The starting design was an 86-residue helical minibinder, modelled with its second and third helices resting against the phosphatase NudJ from Pseudomonadota.

Target: MTYREGRFWQPDVTVATIVVRDGTFLMVEEMASGRCVINQPAGHLEPDESLCEAALRETREETGWDVRLTGFVGAYQWKAEETGRHYLRFAFMAEPLALDETRTLDTGIVQARWMSLAELHADAARHRSPLVQKVIDDAMAGRVSPLDMLVHVS

Starting design: GIEEVFDNIIRRVKALSEKTGNVGFRLLKLALRAAQKEGVEELKAVLEKYKENIKYMEEQGEDPDVIKEAKKIAKEMEELIERMEQ

Predicted complex (target, then binder):
Amino acid sequence: MTYREGRFWQPDVTVATIVVRDGTFLMVEEMASGRCVINQPAGHLEPDESLCEAALRETREETGWDVRLTGFVGAYQWKAEETGRHYLRFAFMAEPLALDETRTLDTGIVQARWMSLAELHADAARHRSPLVQKVIDDAMAGRVSPLDMLVHVS
Amino acid sequence: GIEEVFDNIIRRVKALSEKTGNVGFRLLKLALRAAQKEGVEELKAVLEKYKENIKYMEEQGEDPDVIKEAKKIAKEMEELIERMEQ
């Protein structure tokens, strides 16, 4: 039996980061199927990187911000009904360190912007998914754990 | 005035944050400072999240004295909103 024949099913493993500054949240506006949607900086875990490294990388790639992770909000699972893909998303909390103003944003990113709670509420119809608000709500409820519960054994 | 009421509310949420170590109170304190600058629509959005936080904390068995103070602050935020809209 080859390794491929014994391979187990695997979900899409992703990360997302809530970057908080002065009561506002760093959001990414992007084009998806002809609509401009709002999401946290987020993306897939890549080979040979930790979950924390992925969170930092995706935030920098999508917004230009270097950030410091300050907590782990949770692991979120859902199944995309249209595609049948199963997502496993690890969500982090962070604070901004520095913006590289010279960096061009990834293709498909319209802009990165800081949004207040009222702005997020007003634009709820444009959220990429209900998870956008749920992760923020969980963090605001105090559902944040220390980063060291996530261990990268290398 | 309105500014003094805001400052009092922020101070009390800060005290709850320090007493409990709850990150949610720290985030709500920061959001209240933003609302102080931005106005009543921001305060309404903050109050909505504050009430959800209280409900969650109550369900998780938080200290009843913390819950009581948090609910009192929520009522004062409601009164402040009414005042700001007049």
């Amino acid at each position: 039996m080859t390794y491929r024949e014994g391979r187990f099913w695997q979900p899409d493993v992703t990360v997302a980061t809530i970057v908080v500054r002065d009561g506002t949240f760093l959001m990414v506006e992007e084009m998806a199927s002809g609509r401009c949607v709002i999401n946290q900086p987020a993306g897939h875990l890549e080979p040979d990187e930790s979950l924390c490294e992925a969170a930092l990388r995706e935030t920098r790639e999508e917004t230009g911000w270097d950030v410091r992770l300050t907590g782990f909000v949770g692991a979120y699972q859902w199944k995309a009904e249209e595609t049948g893909r199963h997502y496993l998303r690890f969500a982090f909390m962070a604070e901004p360190l520095a913006l590289d103003e010279t960096r061009t944003l990834d293709t498909g990113i319209v802009q990165a912007r800081w949004m207040s709670l009222a702005e997020l509420h007003a634009d709820a119809a444009r959220h990429r998914s209900p998870l956008v608000q749920k992760v923020i709500d969980d963090a605001m409820a105090g559902r944040v754990s220390p980063l060291d519960m996530l261990v990268h054994v290398s | 005035g309105i500014e003094e009421v805001f400052d009092n509310i922020i101070r009390r949420v800060k005290a709850l944050s320090e007493k409990t170590g709850n990150v949610g109170f720290r985030l709500l304190k920061l959001a209240l400072r933003a609302a102080q600058k931005e106005g009543v629509e921001e305060l309404k959005a903050v109050l909505e999240k504050y009430k959800e936080n209280i409900k969650y904390m109550e369900e998780q068995g938080e200290d009843p004295d913390v819950i009581k103070e948090a609910k009192k602050i929520a009522k004062e935020m409601e009164e402040l909103i009414e005042r700001m809209e007049q």

All structures and binding effects described here were computed, and none was measured in a lab.

On the binder's helix 2, V23, L27 and L28 covered a hydrophobic patch around the target's M93 and M140. Helix 3 made more polar contacts, from binder E42 beside the target's S116, past a salt bridge between binder K49 and target D137, to binder Y56 against the target's A141 and R143. Each round made one or more swaps in the incumbent, the best design so far, and was judged against it.

Round 1 tried E42S. The binder's glutamate had hydrogen-bonded to the target's S116 and to the backbone of L117 and A118, while also leaning on A118. The variant showed a loss in predicted affinity. It could not be placed reliably on the target, perhaps because serine is too short to make those bonds and lacks the negative charge that suits exposed backbone amides at the start of a helix.

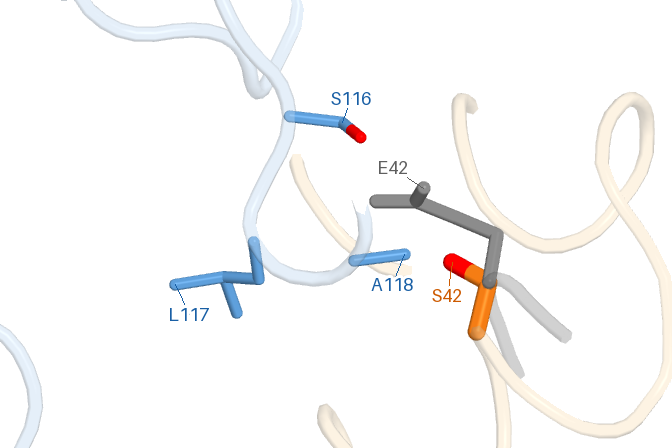
E42S is shown with the old side chain in gray, the new one in orange, and target residues S116, L117 and A118 in blue. Here and below, any dashes link polar atoms that lie close in one sampled model; the text goes by what most predictions agree on, which may be fewer bonds.

Round 2 made E42D, keeping the charge that faced the target's S116, L117 and A118 but shortening the side chain by one carbon. With aspartate in the binder, predicted affinity fell. Again no dependable binding mode emerged, which suggests that charge alone was not enough and glutamate's reach mattered.

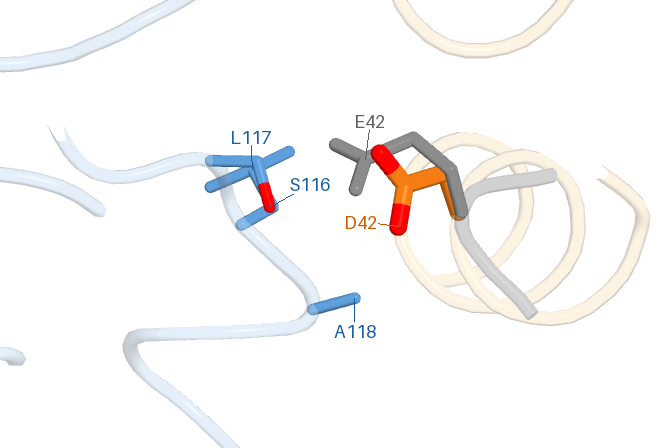
E42D is shown beside target residues S116, L117 and A118.

Round 3 turned to helix 2 with A34V, where the alanine had only grazed the target's D22. With this swap, the binder was predicted to bind far more avidly, and it became the incumbent. The valine settled against the target's G23. Glycine leaves its backbone exposed, and valine's extra methyl groups probably filled space there that alanine had left open.

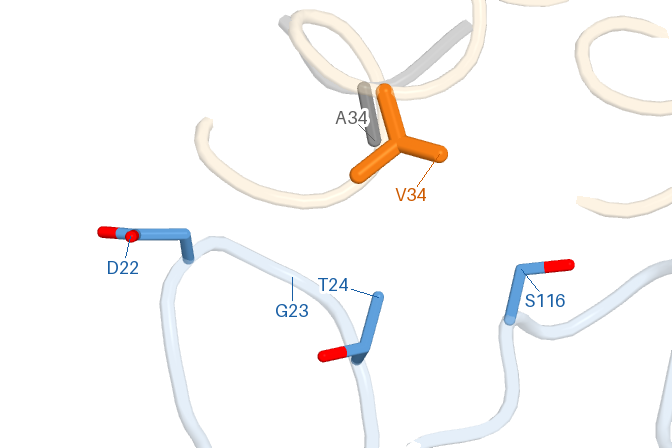
A34V is shown with target residues D22, G23, T24 and S116.

Round 4 tested V34Y+Y56D, replacing the valine on the target's G23 and the tyrosine on its A141 and R143. The result was a large loss in predicted affinity. Binder Y34 lay against the target's T24 and S116, and binder D56 formed a salt bridge with R143. The target's M140 gained a backbone hydrogen bond from binder N53 but lost its packing with binder L28 and K49. The new contacts may not have made up for the disturbed packing, though neither swap can be blamed alone.

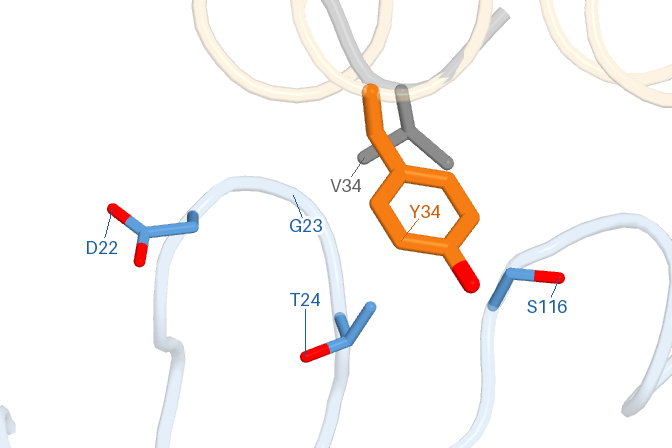
V34Y is shown with target residues D22, G23, T24 and S116.

Round 5 brought L30Y to a helix 2 leucine at the fringe of the target's D22 and G23. When tyrosine went in, predicted affinity held, and the incumbent stayed. The ring rested on D22, but touching a charged loop residue apparently added little.

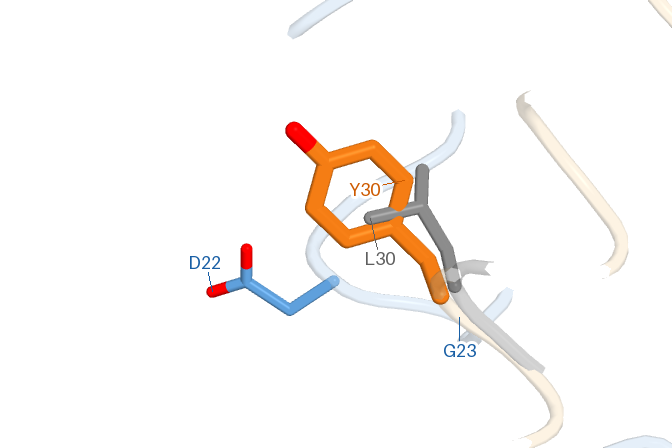
L30Y is shown next to target residues D22 and G23.

Round 6 made L27E, at a leucine nestled among the target's V20, M93, A139 and M140. With glutamate there, the binder was expected to bind far less avidly. Its position on the target became uncertain. The likely cause was the cost of taking a charge out of water and burying it among nonpolar side chains.

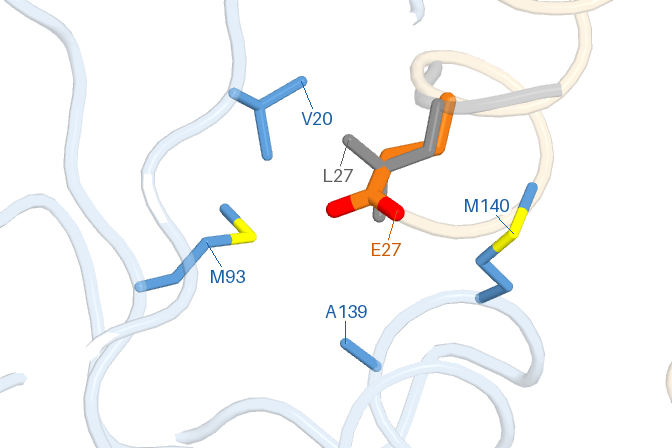
L27E is laid onto the earlier design's pose, among target residues V20, M93, A139 and M140.

Round 7 combined N22M+V46Y. The binder's loop asparagine had brushed the target's A141 and G142, and its helix 3 valine had just reached the target's L117. This variant suffered a steep loss in predicted affinity and gave no trustworthy complex. Tyrosine may have crowded the interface, or the loop may have needed asparagine for its shape, but such light contacts don't settle the matter.

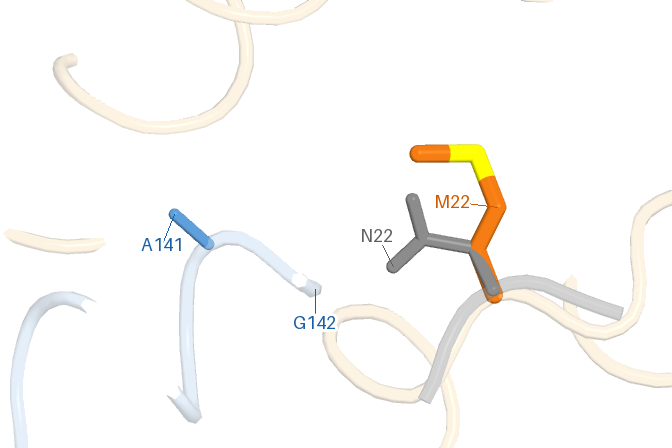
N22M is overlaid on the earlier design's pose, near target residues A141 and G142.

Round 8 tried L28I, at a leucine lying against the target's M140. When isoleucine took its place, predicted affinity rose, and the swap joined A34V in the incumbent. Isoleucine kept the M140 contact, while binder N53 picked up a hydrogen bond to the backbone of the target's A141. Branching closer to the backbone may have given a snugger fit against the methionine.

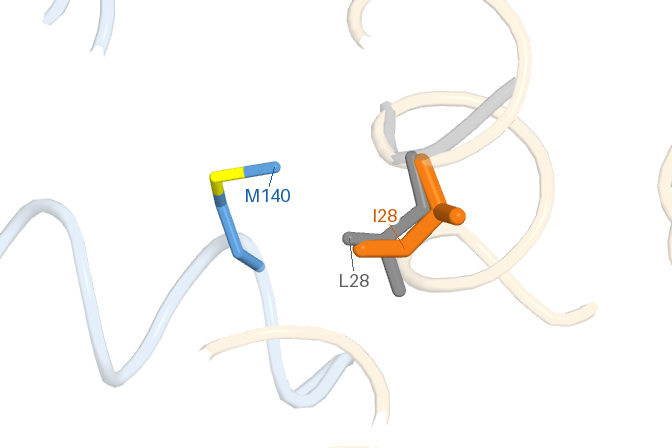
L28I is shown against the target's M140.

Round 9 revisited that contact with the target's M140 through I28M. With methionine, the binder was predicted to bind less avidly, so isoleucine stayed. The new side chain still met M140, but binder N53 lost its bond to the target's A141. Since leucine, isoleucine and methionine are all hydrophobic, shape probably separated them, with flexible methionine holding the fit less firmly than isoleucine.

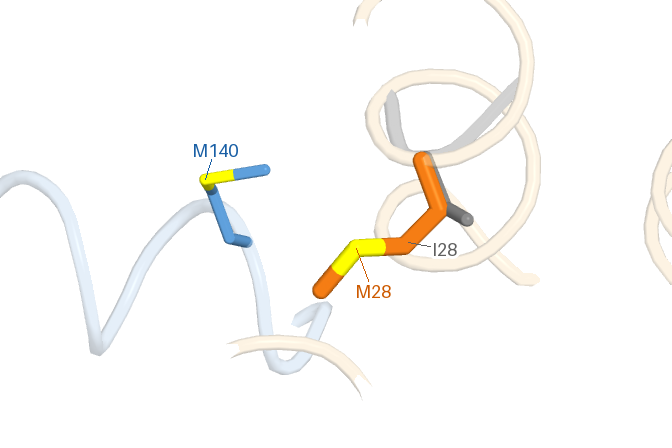
I28M is shown against the target's M140.

Round 10 made E41W on helix 3, where the glutamate had skimmed the target's A118. The variant came out about level in predicted affinity and was not kept. Tryptophan made no closer contact. Binder N53 lost its bond to the target's A141 here too, so that bond alone is unlikely to explain the results at position 28.

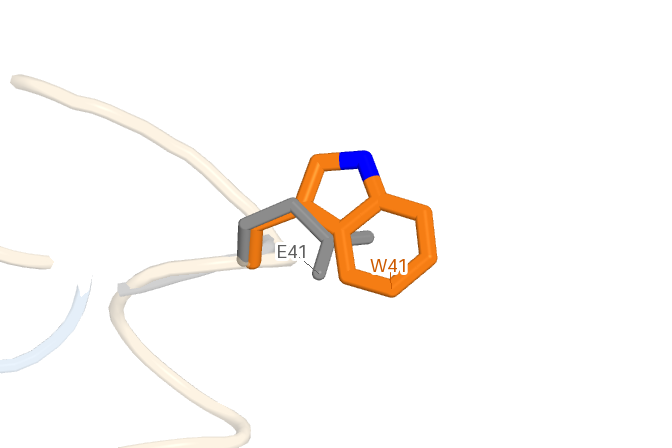
E41W is shown with no target residue close enough to be drawn.

Round 11 tested R26W, at a helix 2 arginine in only faint contact with the target's M93. When tryptophan was put there, predicted affinity stayed about the same, and the incumbent kept its arginine. The ring hardly reached M93 either, so its large surface probably went unused.

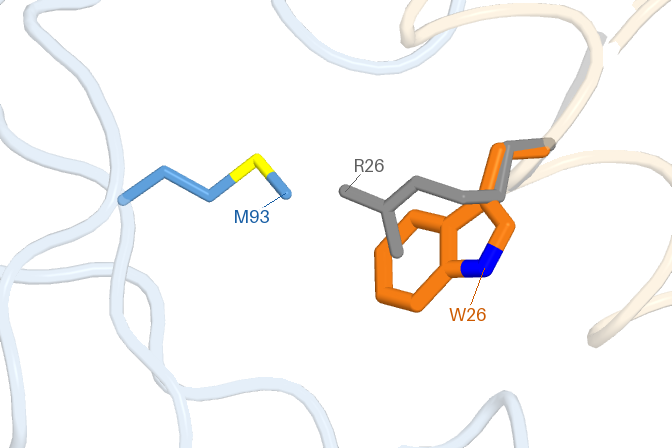
R26W is shown near the target's M93.

Round 12 paired L27A+I28L, trimming the leucine that sat among the target's V20, M93, A139 and M140 and returning its neighbour on M140 to leucine. With both swaps, the binder was expected to bind much less avidly. No reliable placement was found. Leucine had already ranked below isoleucine at position 28, and alanine at 27 plausibly added to the cost by leaving a hollow over the hydrophobic patch.

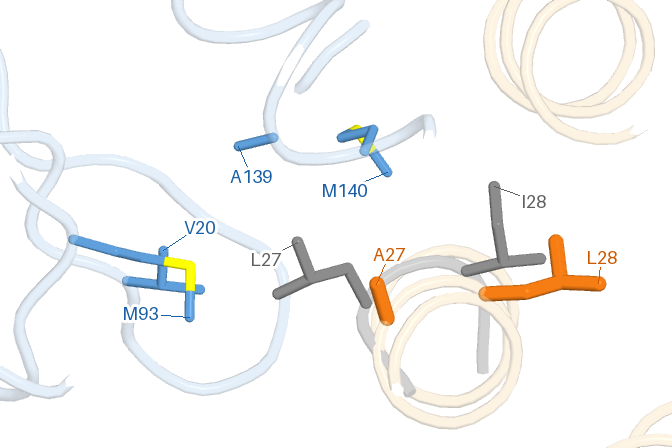
L27A+I28L is laid onto the earlier design's pose, with target residues V20, M93, A139 and M140.

Round 13 tried N22L+E42W, changing the asparagine at the edge of the target's A141 and G142 and the glutamate bonded to its S116, L117 and A118. The outcome was a large loss in predicted affinity, with no convincing arrangement of the two proteins. Tryptophan cannot accept hydrogen bonds as glutamate does, which would fit the earlier swaps at position 42, although the loop swap may have contributed.

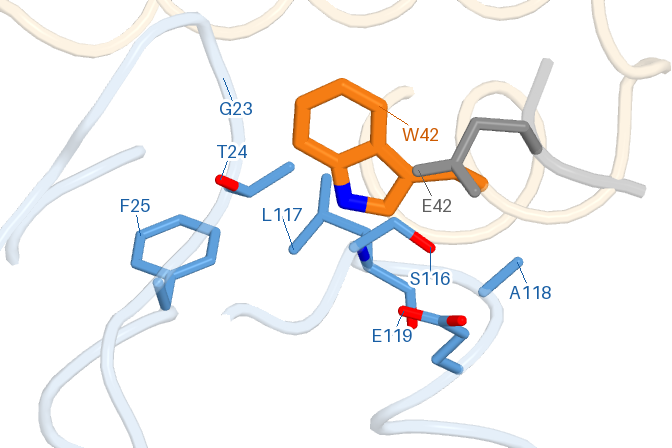
E42W is superimposed on the earlier design's pose, with target residues G23 to F25 and S116 to E119.

Round 14 made R26K+I28K. The arginine had scarcely met the target's M93, whereas the isoleucine pressed on its M140. When the lysines went into the binder, predicted affinity fell sharply. The complex was too uncertain to read contacts from. A charge against M140 seems the likelier culprit, since position 26 had tolerated tryptophan, but neither lysine was tested alone.

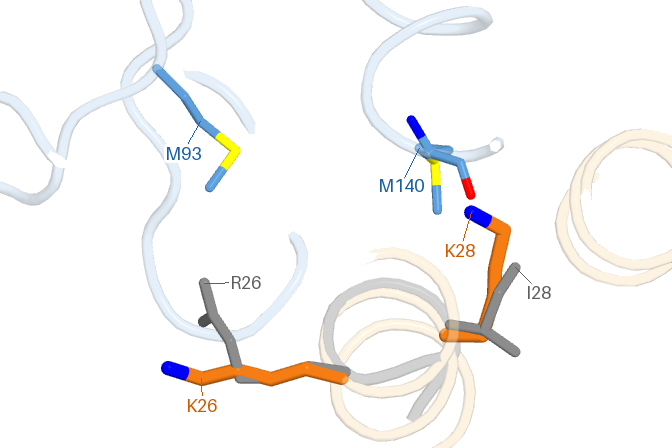
R26K+I28K is overlaid on the earlier design's pose, beside target residues M93 and M140.

Round 15 tested K49A+E52R on helix 3. The lysine had lain against the target's D137 and M140, forming a salt bridge with D137. The glutamate only brushed the target's A141, though in the starting design it had sat near the like charge of D137. With this pair, the binder was predicted to bind more avidly, and both swaps entered the incumbent.

Binder A49 kept contact with M140, and R52 took over the packing and salt bridge with D137. On helix 2, V23 traded the target's M93 for G142, and L27 let go of the target's V20 and A139. Replacing an acid near D137 with a base probably improved the charge match, but the gain belongs to the pair.

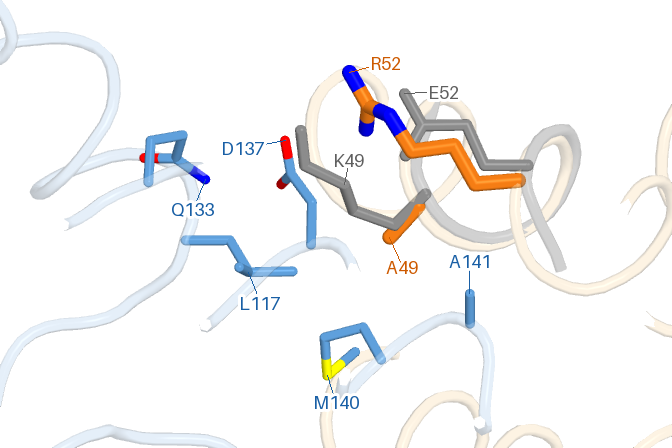
K49A+E52R is shown with target residues L117, Q133, D137, M140 and A141.

Round 16 made G24W, at a helix 2 glycine lightly touching the target's M140, A141 and G142. The variant took a heavy loss in predicted affinity. Tryptophan reached the target's M93, G142 and V144, and binder L30 met the target's D22. However, binder V23 lost G142 and V144, and binder L27 lost M93. The bulky ring seems to have made its contacts by displacing its neighbours.

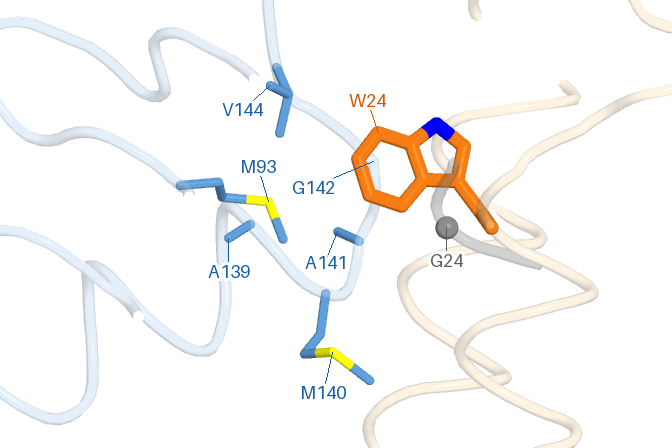
G24W is shown with target residues M93, A139 to G142, and V144.

Round 17 combined G24L+A49W, enlarging the same glycine near the target's M140 to G142 and the alanine resting on M140. When both went into the binder, predicted affinity dropped steeply. There was no clear binding mode. Either side chain might have wedged the surfaces apart, and crowding at position 24 would agree with the tryptophan result there.

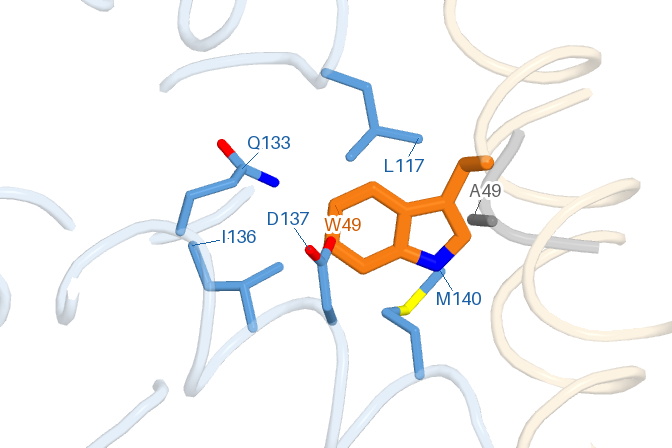
A49W is laid onto the earlier design's pose, with target residues L117, Q133, I136, D137 and M140.

The best design overall was the incumbent from round 15, carrying L28I+A34V+K49A+E52R. It ranked far above the start in predicted binding, and its interface was modelled with confidence.

Final design: GIEEVFDNIIRRVKALSEKTGNVGFRLIKLALRVAQKEGVEELKAVLEAYKRNIKYMEEQGEDPDVIKEAKKIAKEMEELIERMEQ

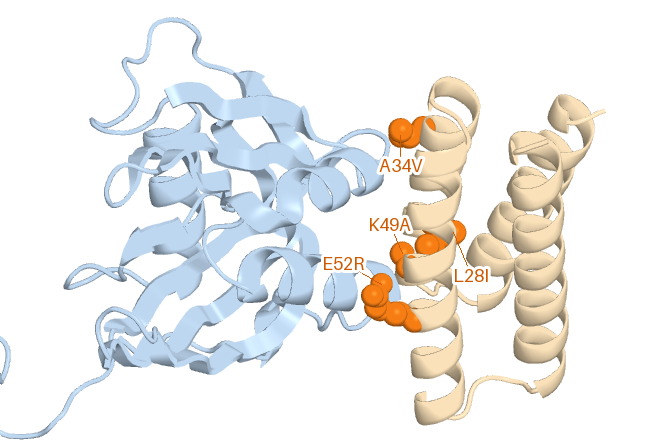
The final complex is shown with the target in pale blue, the binder in pale orange, and the side chains that differ from the start as orange spheres.

Against NudJ, the predictions favor a binder with well-fitted hydrophobic side chains on helix 2: leucine at 27 over the target's M93 and M140, isoleucine at 28 on M140, and valine at 34 against G23. On helix 3 they favor glutamate at 42, long enough to bond with the target's S116 and the adjoining backbone, and arginine at 52 facing the target's D137, together with alanine at 49. Binder V23, A45, N53 and Y56 supplied further packing, and E59 formed a salt bridge with the target's R143, though none of these was varied alone.

The predictions argue against placing charge on the methionine patch, shrinking binder L27, shortening E42, or putting bulk in place of G24. Aromatic rings at the binder's peripheral positions 26, 30 and 41 brought no predicted benefit, so shape and charge at the closest contacts appear to matter more than added size.